# Shaping a minibinder against the strands of SecB

A glycine, with no side chain to cover its backbone, lies among the hydrophobic and charged residues of a β-strand surface. This surface is the binding site on our target, the protein-export chaperone SecB from Weeksellaceae.

The target sequence, possibly a single domain: MKAKLRNIILTNTSFERDDKIDFNIETDYDTTIQIRYGVVENKHFAVEFEYLFEIFSKENNAEHQISYSSIHVAQFDLEEDIDVEDEINKEKIKRFANINAAAMIYPFIRENAASISAKAGMSPIMIPVSNFIERYEKIKKDNSDN

The starting minibinder, 69 residues long: SSSWFKSKEGLIEVIKRLMKKTGDEKVRERLKKLLEILEKTDPNDEEKLLQIRFELLFIINDNGLDPSQ

Folding the sequences together gives this model.
Amino acid sequence: MKAKLRNIILTNTSFERDDKIDFNIETDYDTTIQIRYGVVENKHFAVEFEYLFEIFSKENNAEHQISYSSIHVAQFDLEEDIDVEDEINKEKIKRFANINAAAMIYPFIRENAASISAKAGMSPIMIPVSNFIERYEKIKKDNSDN
Amino acid sequence: SSSWFKSKEGLIEVIKRLMKKTGDEKVRERLKKLLEILEKTDPNDEEKLLQIRFELLFIINDNGLDPSQ
């Protein structure tokens, strides 16, 4: 699939931290990734990457100490018309969105999380490494086994 | 919800604001056509709302529009 990246837009972001973070308490984190995509008119293609990152105390899981979220949309121009009803093309589009576009968007998420947390007076949050090929293959396997 | 343009109501408000702001009649007509589709769209049809907000974002980018209030 041949697509040219036009733009990556931050459409929404939020950051919350506890007024009093105890840096001596052991912490854990949780992530949620939602990727949405669509071909629209005039060979336009877009991928929406919604990301949620939460840090919580291992001693008190009921409340998150830090919550970061963002929504980015990558806009692409397709080089060729694509029949979106063709099942082979549906798979190519789904794969591109979840792997190629996700990997292009992720550095923007990393930068925003580090920047906004640093402005909040803490060490910059470094979001975890993500292997989008492995993530996609796991999603395919989970859907196939169900 | 955290995003004003993810809901049907939020999308309607943004499109109407842009239609009022723009001096370009071709842009206004594109936005009007999109608004007509949106008004007929079920508020819970997440897939259709996604396509509408993607199209809106392309219109904004193509024409240098400012969706902020």

Nothing here has been measured: all structures and effects on binding are a model's predictions. The binder lays helix 3 across the strands and adds contacts from its N-terminal loop. Each trial mutates the template, meaning the best design so far. Target residues are labelled as such, and all others belong to the binder.

## Trial 1: F54→Y and N61→Y

Both positions lie on helix 3. F54 covers target Y37, G38, A46, E48 and V73, while N61 hydrogen-bonds to target R6.

The pair is predicted to impair binding. Y54 loses target V73, and Y61 exchanges target R6 for I9. The cost may come from the lost hydrogen bond or from placing a hydroxyl on a largely nonpolar patch.

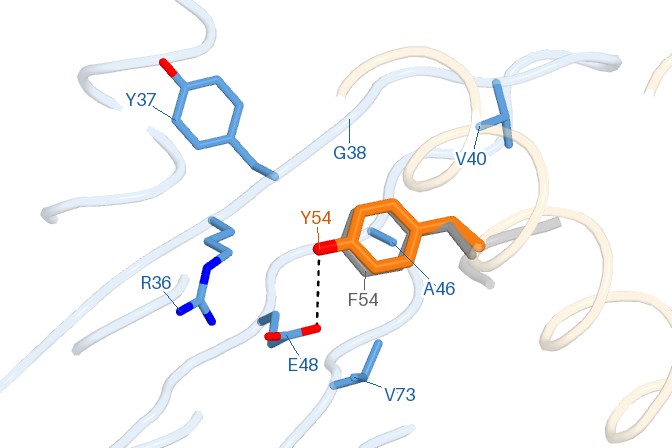
F54→Y beside target Y37, G38, A46 and V73, with the old side chain gray, the new one orange and target residues blue. Throughout, dashed lines are the polar contacts of just the one model drawn; a bond that most other predictions lack is treated as absent in the text.

## Trial 2: L18→M and N61→T

L18, in helix 1, has no lasting target contact. N61 touches and hydrogen-bonds to target R6.

The modelled interface improves, and both mutations enter the template. T61 keeps a bond to target R6 while also touching and bonding to target Q75. A short polar side chain seems to suit this spot, although M18 may contribute indirectly.

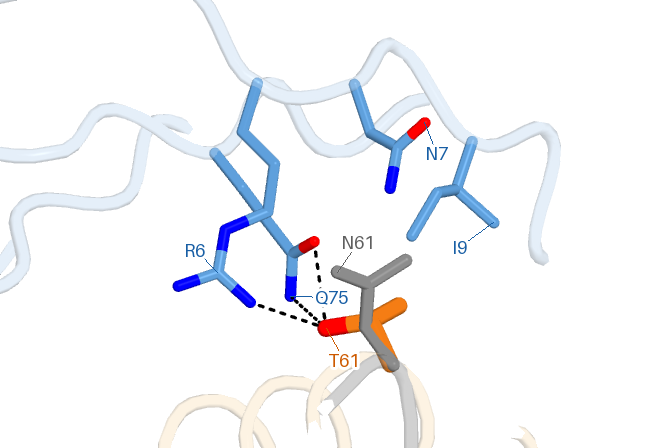
N61→T with target R6, N7, I9 and Q75.

## Trial 3: K6→D and L50→R

In the loop, K6 forms a salt bridge with target E50, touches target I71 and lies near target R36. L50, on helix 3, rests against that arginine.

These mutations are predicted to be harmful. D6 makes no steady contact, F5 leaves target T11, and R50 brings positive charge against target R36. Both the missing salt bridge and the repulsion are plausible causes.

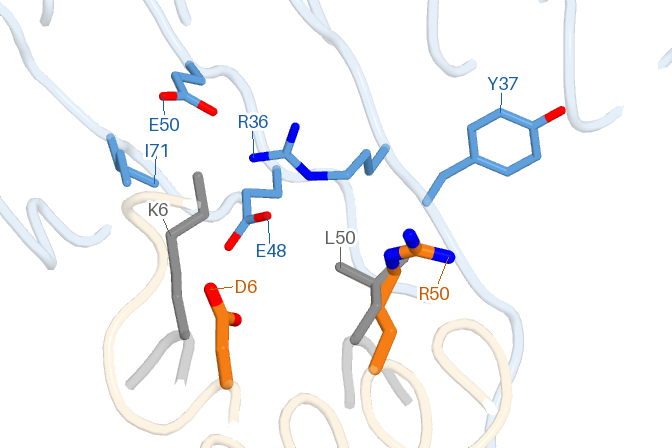
L50→R and K6→D near target R36, E50 and I71.

## Trial 4: L57→V and F58→Y

On helix 3, L57 touches target T11 and V73, and its backbone bonds to target Q75. F58 nestles among target R6, V40, H44, F45 and Q75.

The modelled interface deteriorates. V57 contacts target I9, V73 and Q75 without the backbone bond. Y58 bonds to the backbone of target F45 and F76 but loses packing against target V40 and F45, so the new bonds apparently fail to repay the losses.

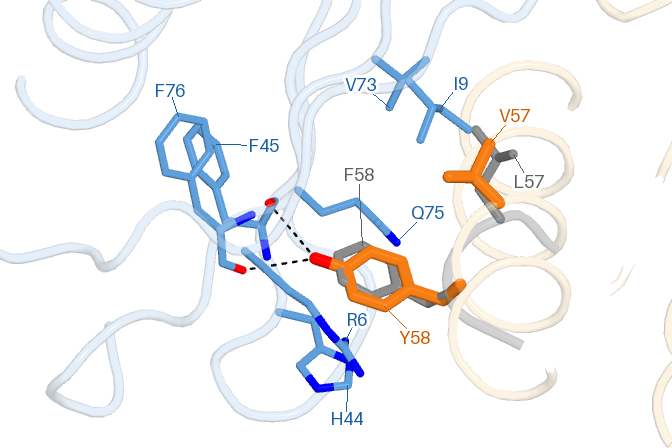
F58→Y and L57→V among target I9, F45, V73, Q75 and F76.

## Trial 5: S3→R and F54→E

Loop residue S3 touches target N12, and F54 covers the patch around target G38 and A46.

The change is predicted to be severely damaging. The binder can no longer be placed reliably, so its contacts are unknown. Burying a carboxylate near target E48 is a likely problem, though R3 could share the blame.

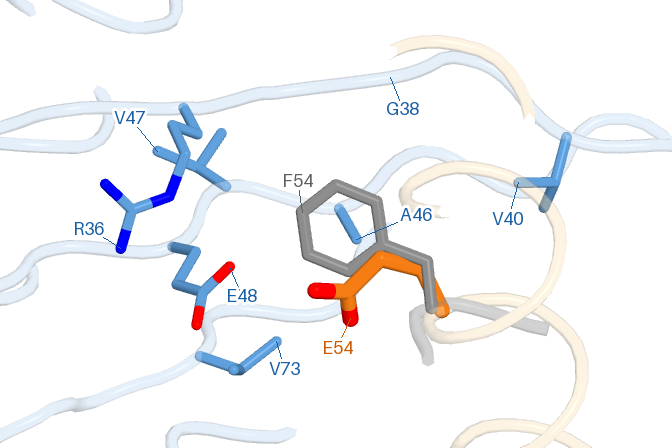
F54→E with target G38, A46, E48 and V73.

## Trial 6: F54→M and F58→L

These rings cover neighbouring patches, F54 around target G38 and F58 between target R6, V40, H44, F45 and Q75.

Replacing both is predicted to impair binding greatly. M54 retains target Y37, G38 and A46, but L58 reaches only target H44. Leucine probably leaves much of the ring's space unfilled.

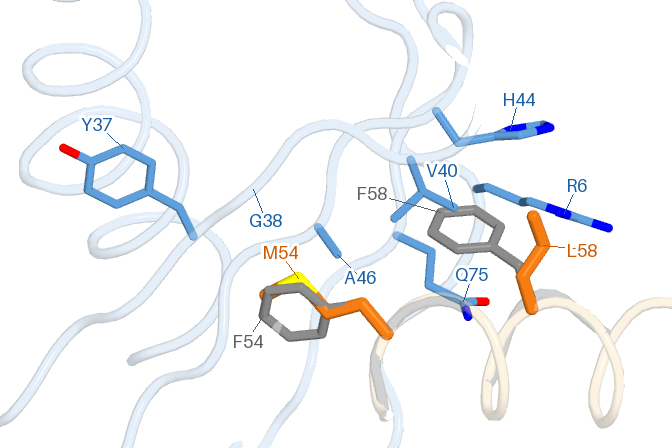
F54→M and F58→L against target Y37, G38, H44 and A46.

## Trial 7: F5→H and F54→L

F5, in the loop, leans on target T11. F54 spans target Y37, G38, A46, E48 and V73.

This combination is predicted to be helpful and becomes the template. H5 has no stable contact, and L54 keeps target Y37, G38 and A46. Elsewhere, Q51 gains a bond to the backbone of target V39, L57 reaches target I9, and F58 reaches target A46. A smaller residue at 54 may let the helix settle differently, though H5 could also matter. Since M54 has the same partners as L54, suspicion for trial 6 falls on L58.

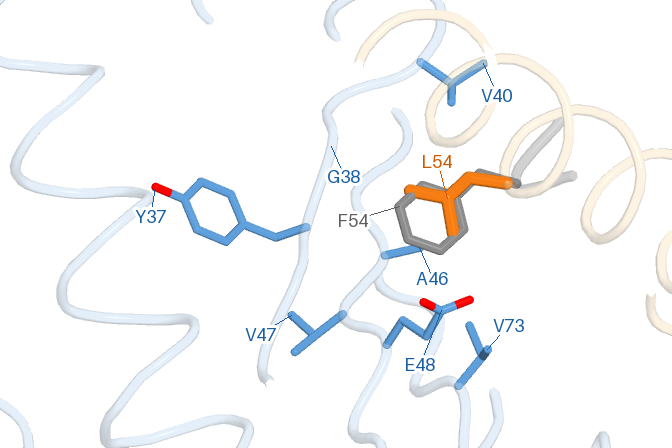
F54→L over target Y37, G38 and A46.

## Trial 8: Q51→E and L57→K

Q51, on helix 3, bonds to the backbone of target V39. L57 sits against target I9 and V73.

The modelled interface deteriorates sharply. E51 loses the bond and only grazes target V40, while K57 trades target I9 for T11. Glutamate lacks glutamine's hydrogen-bond donor, and lysine's charge probably suits these hydrophobic neighbours poorly.

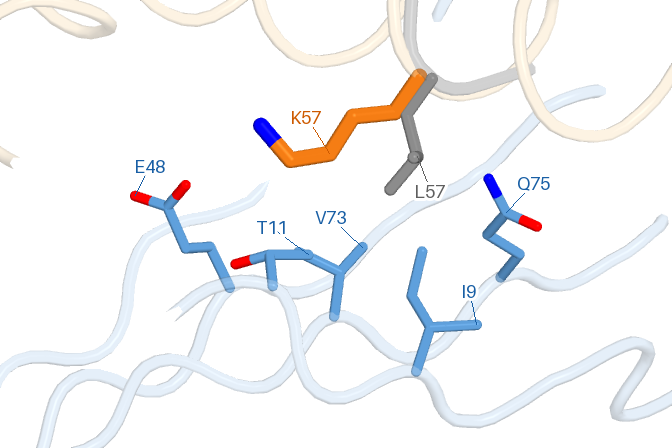
L57→K near target I9, T11, V73 and Q75.

## Trial 9: G10→K and E55→A

G10, in helix 1, makes no regular target contact. On helix 3, E55 touches target V40 near the like charge of target E41.

The mutations are predicted to be harmless but bring no gain, so the template stays. K10 finds no partner, A55 just brushes target V40, and L57 loses its backbone bond to target Q75. Relief from repulsion may offset the lost contacts.

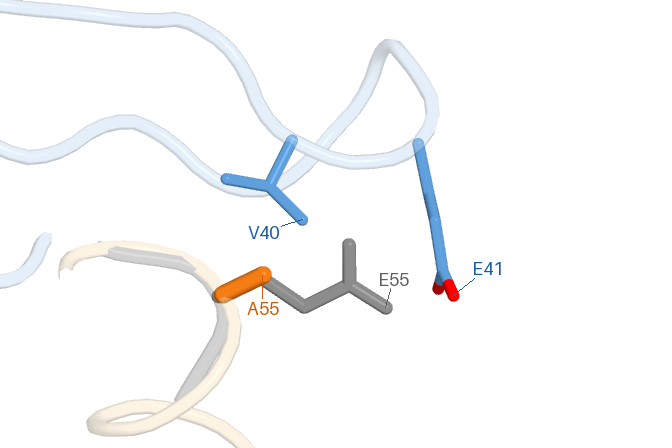
E55→A beside target V40 and E41.

## Trial 10: W4→V and R53→K

Loop residue W4 touches target T11 and hydrogen-bonds to target E48. R53, on helix 3, pairs with that glutamate close to target R36.

Together they are predicted to be damaging. K53 preserves the salt bridge and K6 gains one to target E48, but V4 scarcely reaches target T11. L54 loses target Y37, and L57 shifts from target I9 to T11. Losing the indole's bulk and donor is a plausible cause.

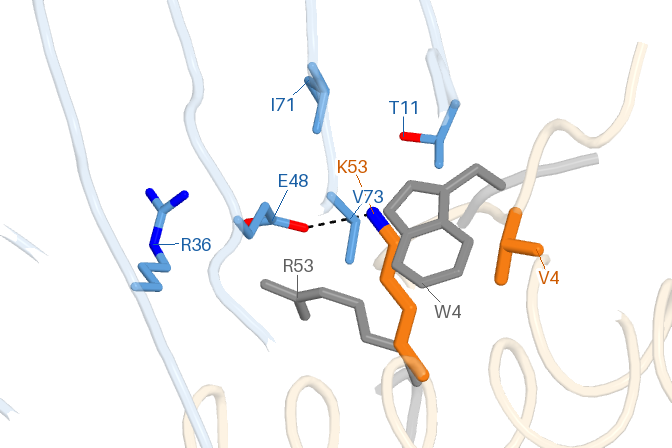
R53→K and W4→V around target T11, R36 and E48.

## Trial 11: W4→Y and L50→Q

W4 engages target T11 and E48, while L50 lies against target R36.

The result is predicted to be very harmful. Q50 keeps its contact and adds a bond to the backbone of target Y37, yet Y4 has no steady partner. R30's salt bridge to target E41 and L57's backbone bond also disappear. Another aromatic ring may be no substitute for tryptophan, although Q50 is not tested alone.

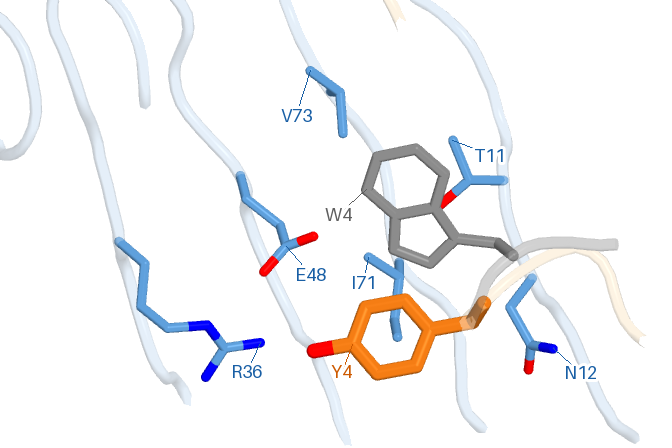
W4→Y with target T11, E48, I71 and V73.

## Trial 12: K6→Q and F58→Y

K6 pairs with target E50. F58 contacts target R6, V40, H44, F45, A46 and Q75.

This pairing is predicted to impair binding. Q6 loses the salt bridge and only skims the surface, and L54 leaves target Y37. Y58 again bonds to the target backbone but gives up packing on target F45 and A46. Either the lost charge or the altered ring fit could be responsible.

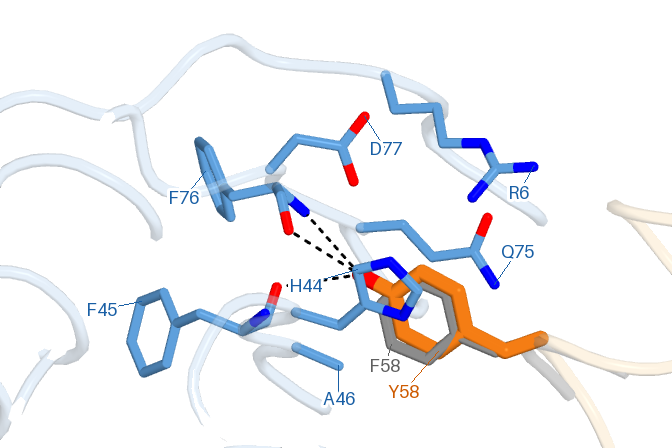
F58→Y among target H44, F45, A46 and F76.

## Trial 13: E55→N and L57→K

E55 rests on target V40 near target E41, and L57 meets target I9 and V73.

A large deterioration of the modelled interface follows. N55 keeps target V40 without the repulsion, but K57 leaves both hydrophobic partners for target T11. Q51's bond and L54's contact with target Y37 go too. As in trial 8, lysine at 57 is the leading suspect.

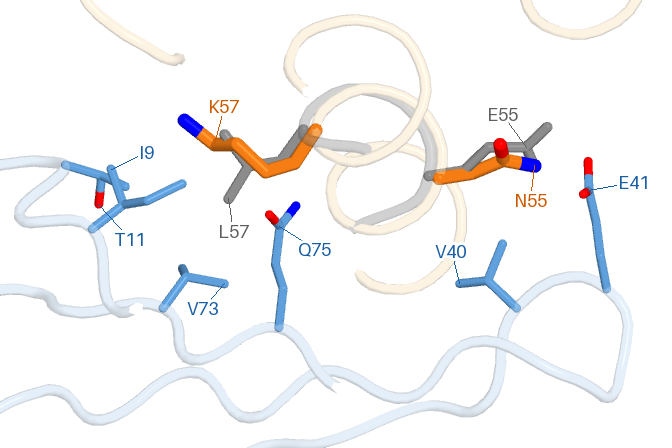
L57→K and E55→N near target I9, T11, V40, E41 and V73.

## Trial 14: R53→L and F58→P

R53 forms a salt bridge with target E48, and F58 fills the space beside target H44 and F45.

These mutations are predicted to be highly damaging, and no trustworthy bound arrangement emerges. Proline probably distorts helix 3 as well as removing the aromatic ring, while leucine cannot form the salt bridge.

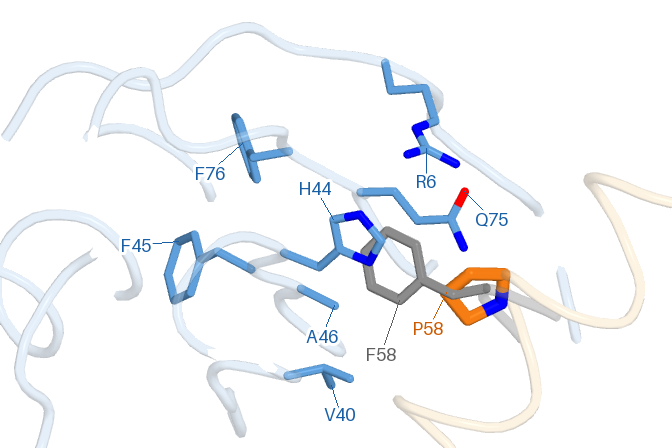
F58→P, laid onto the template's pose, with target R6, H44, F45 and Q75.

## Trial 15: L54→V and F58→Y

L54 covers target Y37, G38 and A46. F58 shares the alanine and also touches target R6, V40, H44, F45 and Q75.

Here the modelled interface deteriorates. V54 contacts target V40, H44 and A46, and Y58 again swaps some packing for backbone bonds. Neighbours gain contacts, including a bond from E55 to target H44, but Q51 loses its bond and L57 loses target I9. The helix seems to sit less favorably.

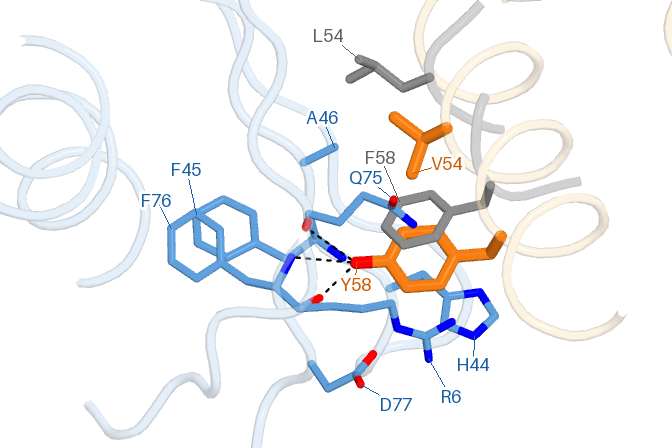
F58→Y and L54→V with target H44, F45, A46 and F76.

## Trial 16: K6→Q and L54→V

K6 supplies the salt bridge to target E50, while L54 lies over target Y37, G38 and A46.

The combination is predicted to impair binding severely. Q6 hardly reaches target I71, and V54 exchanges target Y37 for V40. L50 picks up that tyrosine, but F58 loses target A46 and L57 its backbone bond. Altered helix packing may compound the loss of charge.

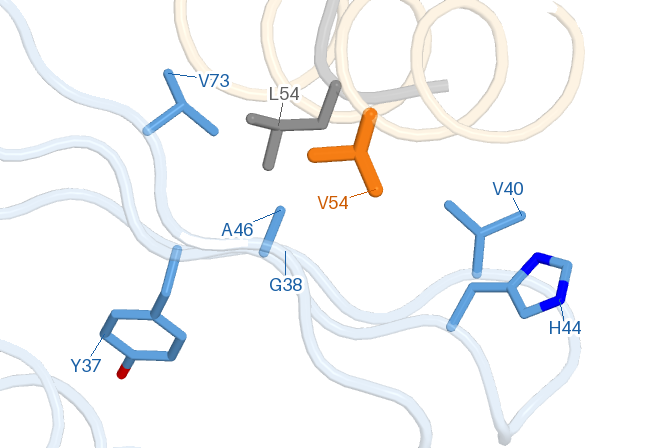
L54→V beside target Y37, G38, V40 and A46.

## Trial 17: R53→K and L54→I

R53 pairs with target E48, next to L54 on target Y37, G38 and A46.

Though conservative, the mutations are predicted to be strongly harmful. K53 keeps the salt bridge, whereas I54 trades target Y37 for V40, as valine does. Q51's bond, L57's contact with target I9 and F58's with target A46 all vanish. β-branching at 54 may fit poorly, but it is never tested alone, and K53 also features in trial 10.

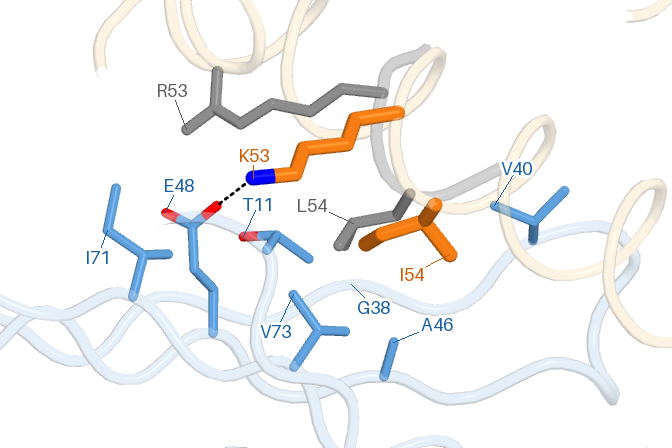
L54→I and R53→K near target G38, V40, A46 and E48.

## Trial 18: H5→E and L11→Q

Neither H5 in the loop nor L11 in helix 1 touches the target consistently.

The pair is predicted to be advantageous and joins the template. Neither new residue makes a steady contact, and L57 loses its backbone bond to target Q75. The contacts do not explain this gain.

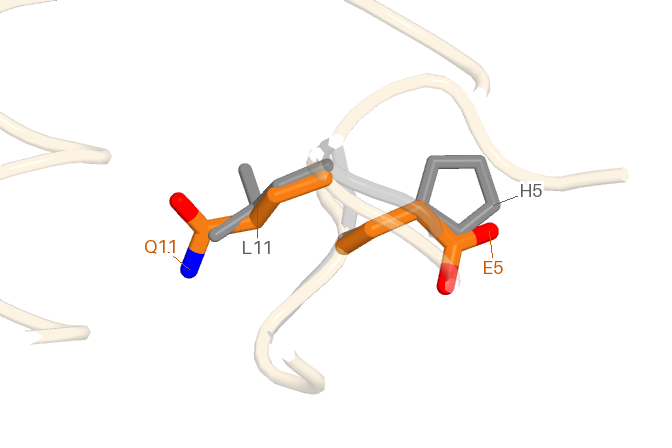
H5→E and L11→Q, with no target residue near enough to draw.

## The final design

The best design comes from trial 18: SSSWEKSKEGQIEVIKRMMKKTGDEKVRERLKKLLEILEKTDPNDEEKLLQIRLELLFIITDNGLDPSQ

Relative to the start it carries F5→E, L11→Q, L18→M, F54→L and N61→T. It is predicted to bind far better, and its interface is modelled with confidence.

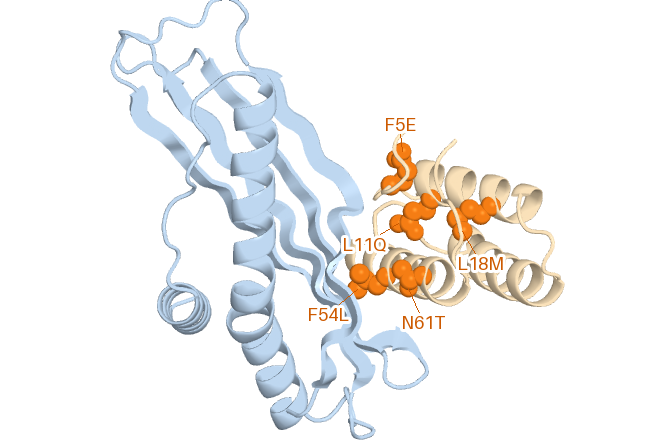
The final complex, with the target pale blue, the binder pale orange and side chains that differ from the start as orange spheres.

## What this target wants from a binder

Because mutations come in pairs, preferences at single positions are inferences. The predictions favor a hydrophobic face on helix 3: leucine at 54 against target Y37 and A46, leucine at 57 on target I9 and V73, and phenylalanine at 58 among target V40, H44, F45 and A46. L50 extends this face to target R36 and Y37, and tryptophan at 4 offers both packing and a hydrogen bond to target E48.

Around that core, they favor a small hydrogen-bonding residue at 61 for target Q75, along with complementary charges: K6 for target E50, R53 for target E48, and the unvaried D62 for target R6.

They disfavor charge at 54 or 57, β-branching or tyrosine at 54, smaller residues at 4, and loss of the positive charge at 6. Leucine, proline and tyrosine at 58 all appear only in poorer designs. On this surface, extra hydrogen bonds generally seem not to make up for disturbed hydrophobic packing.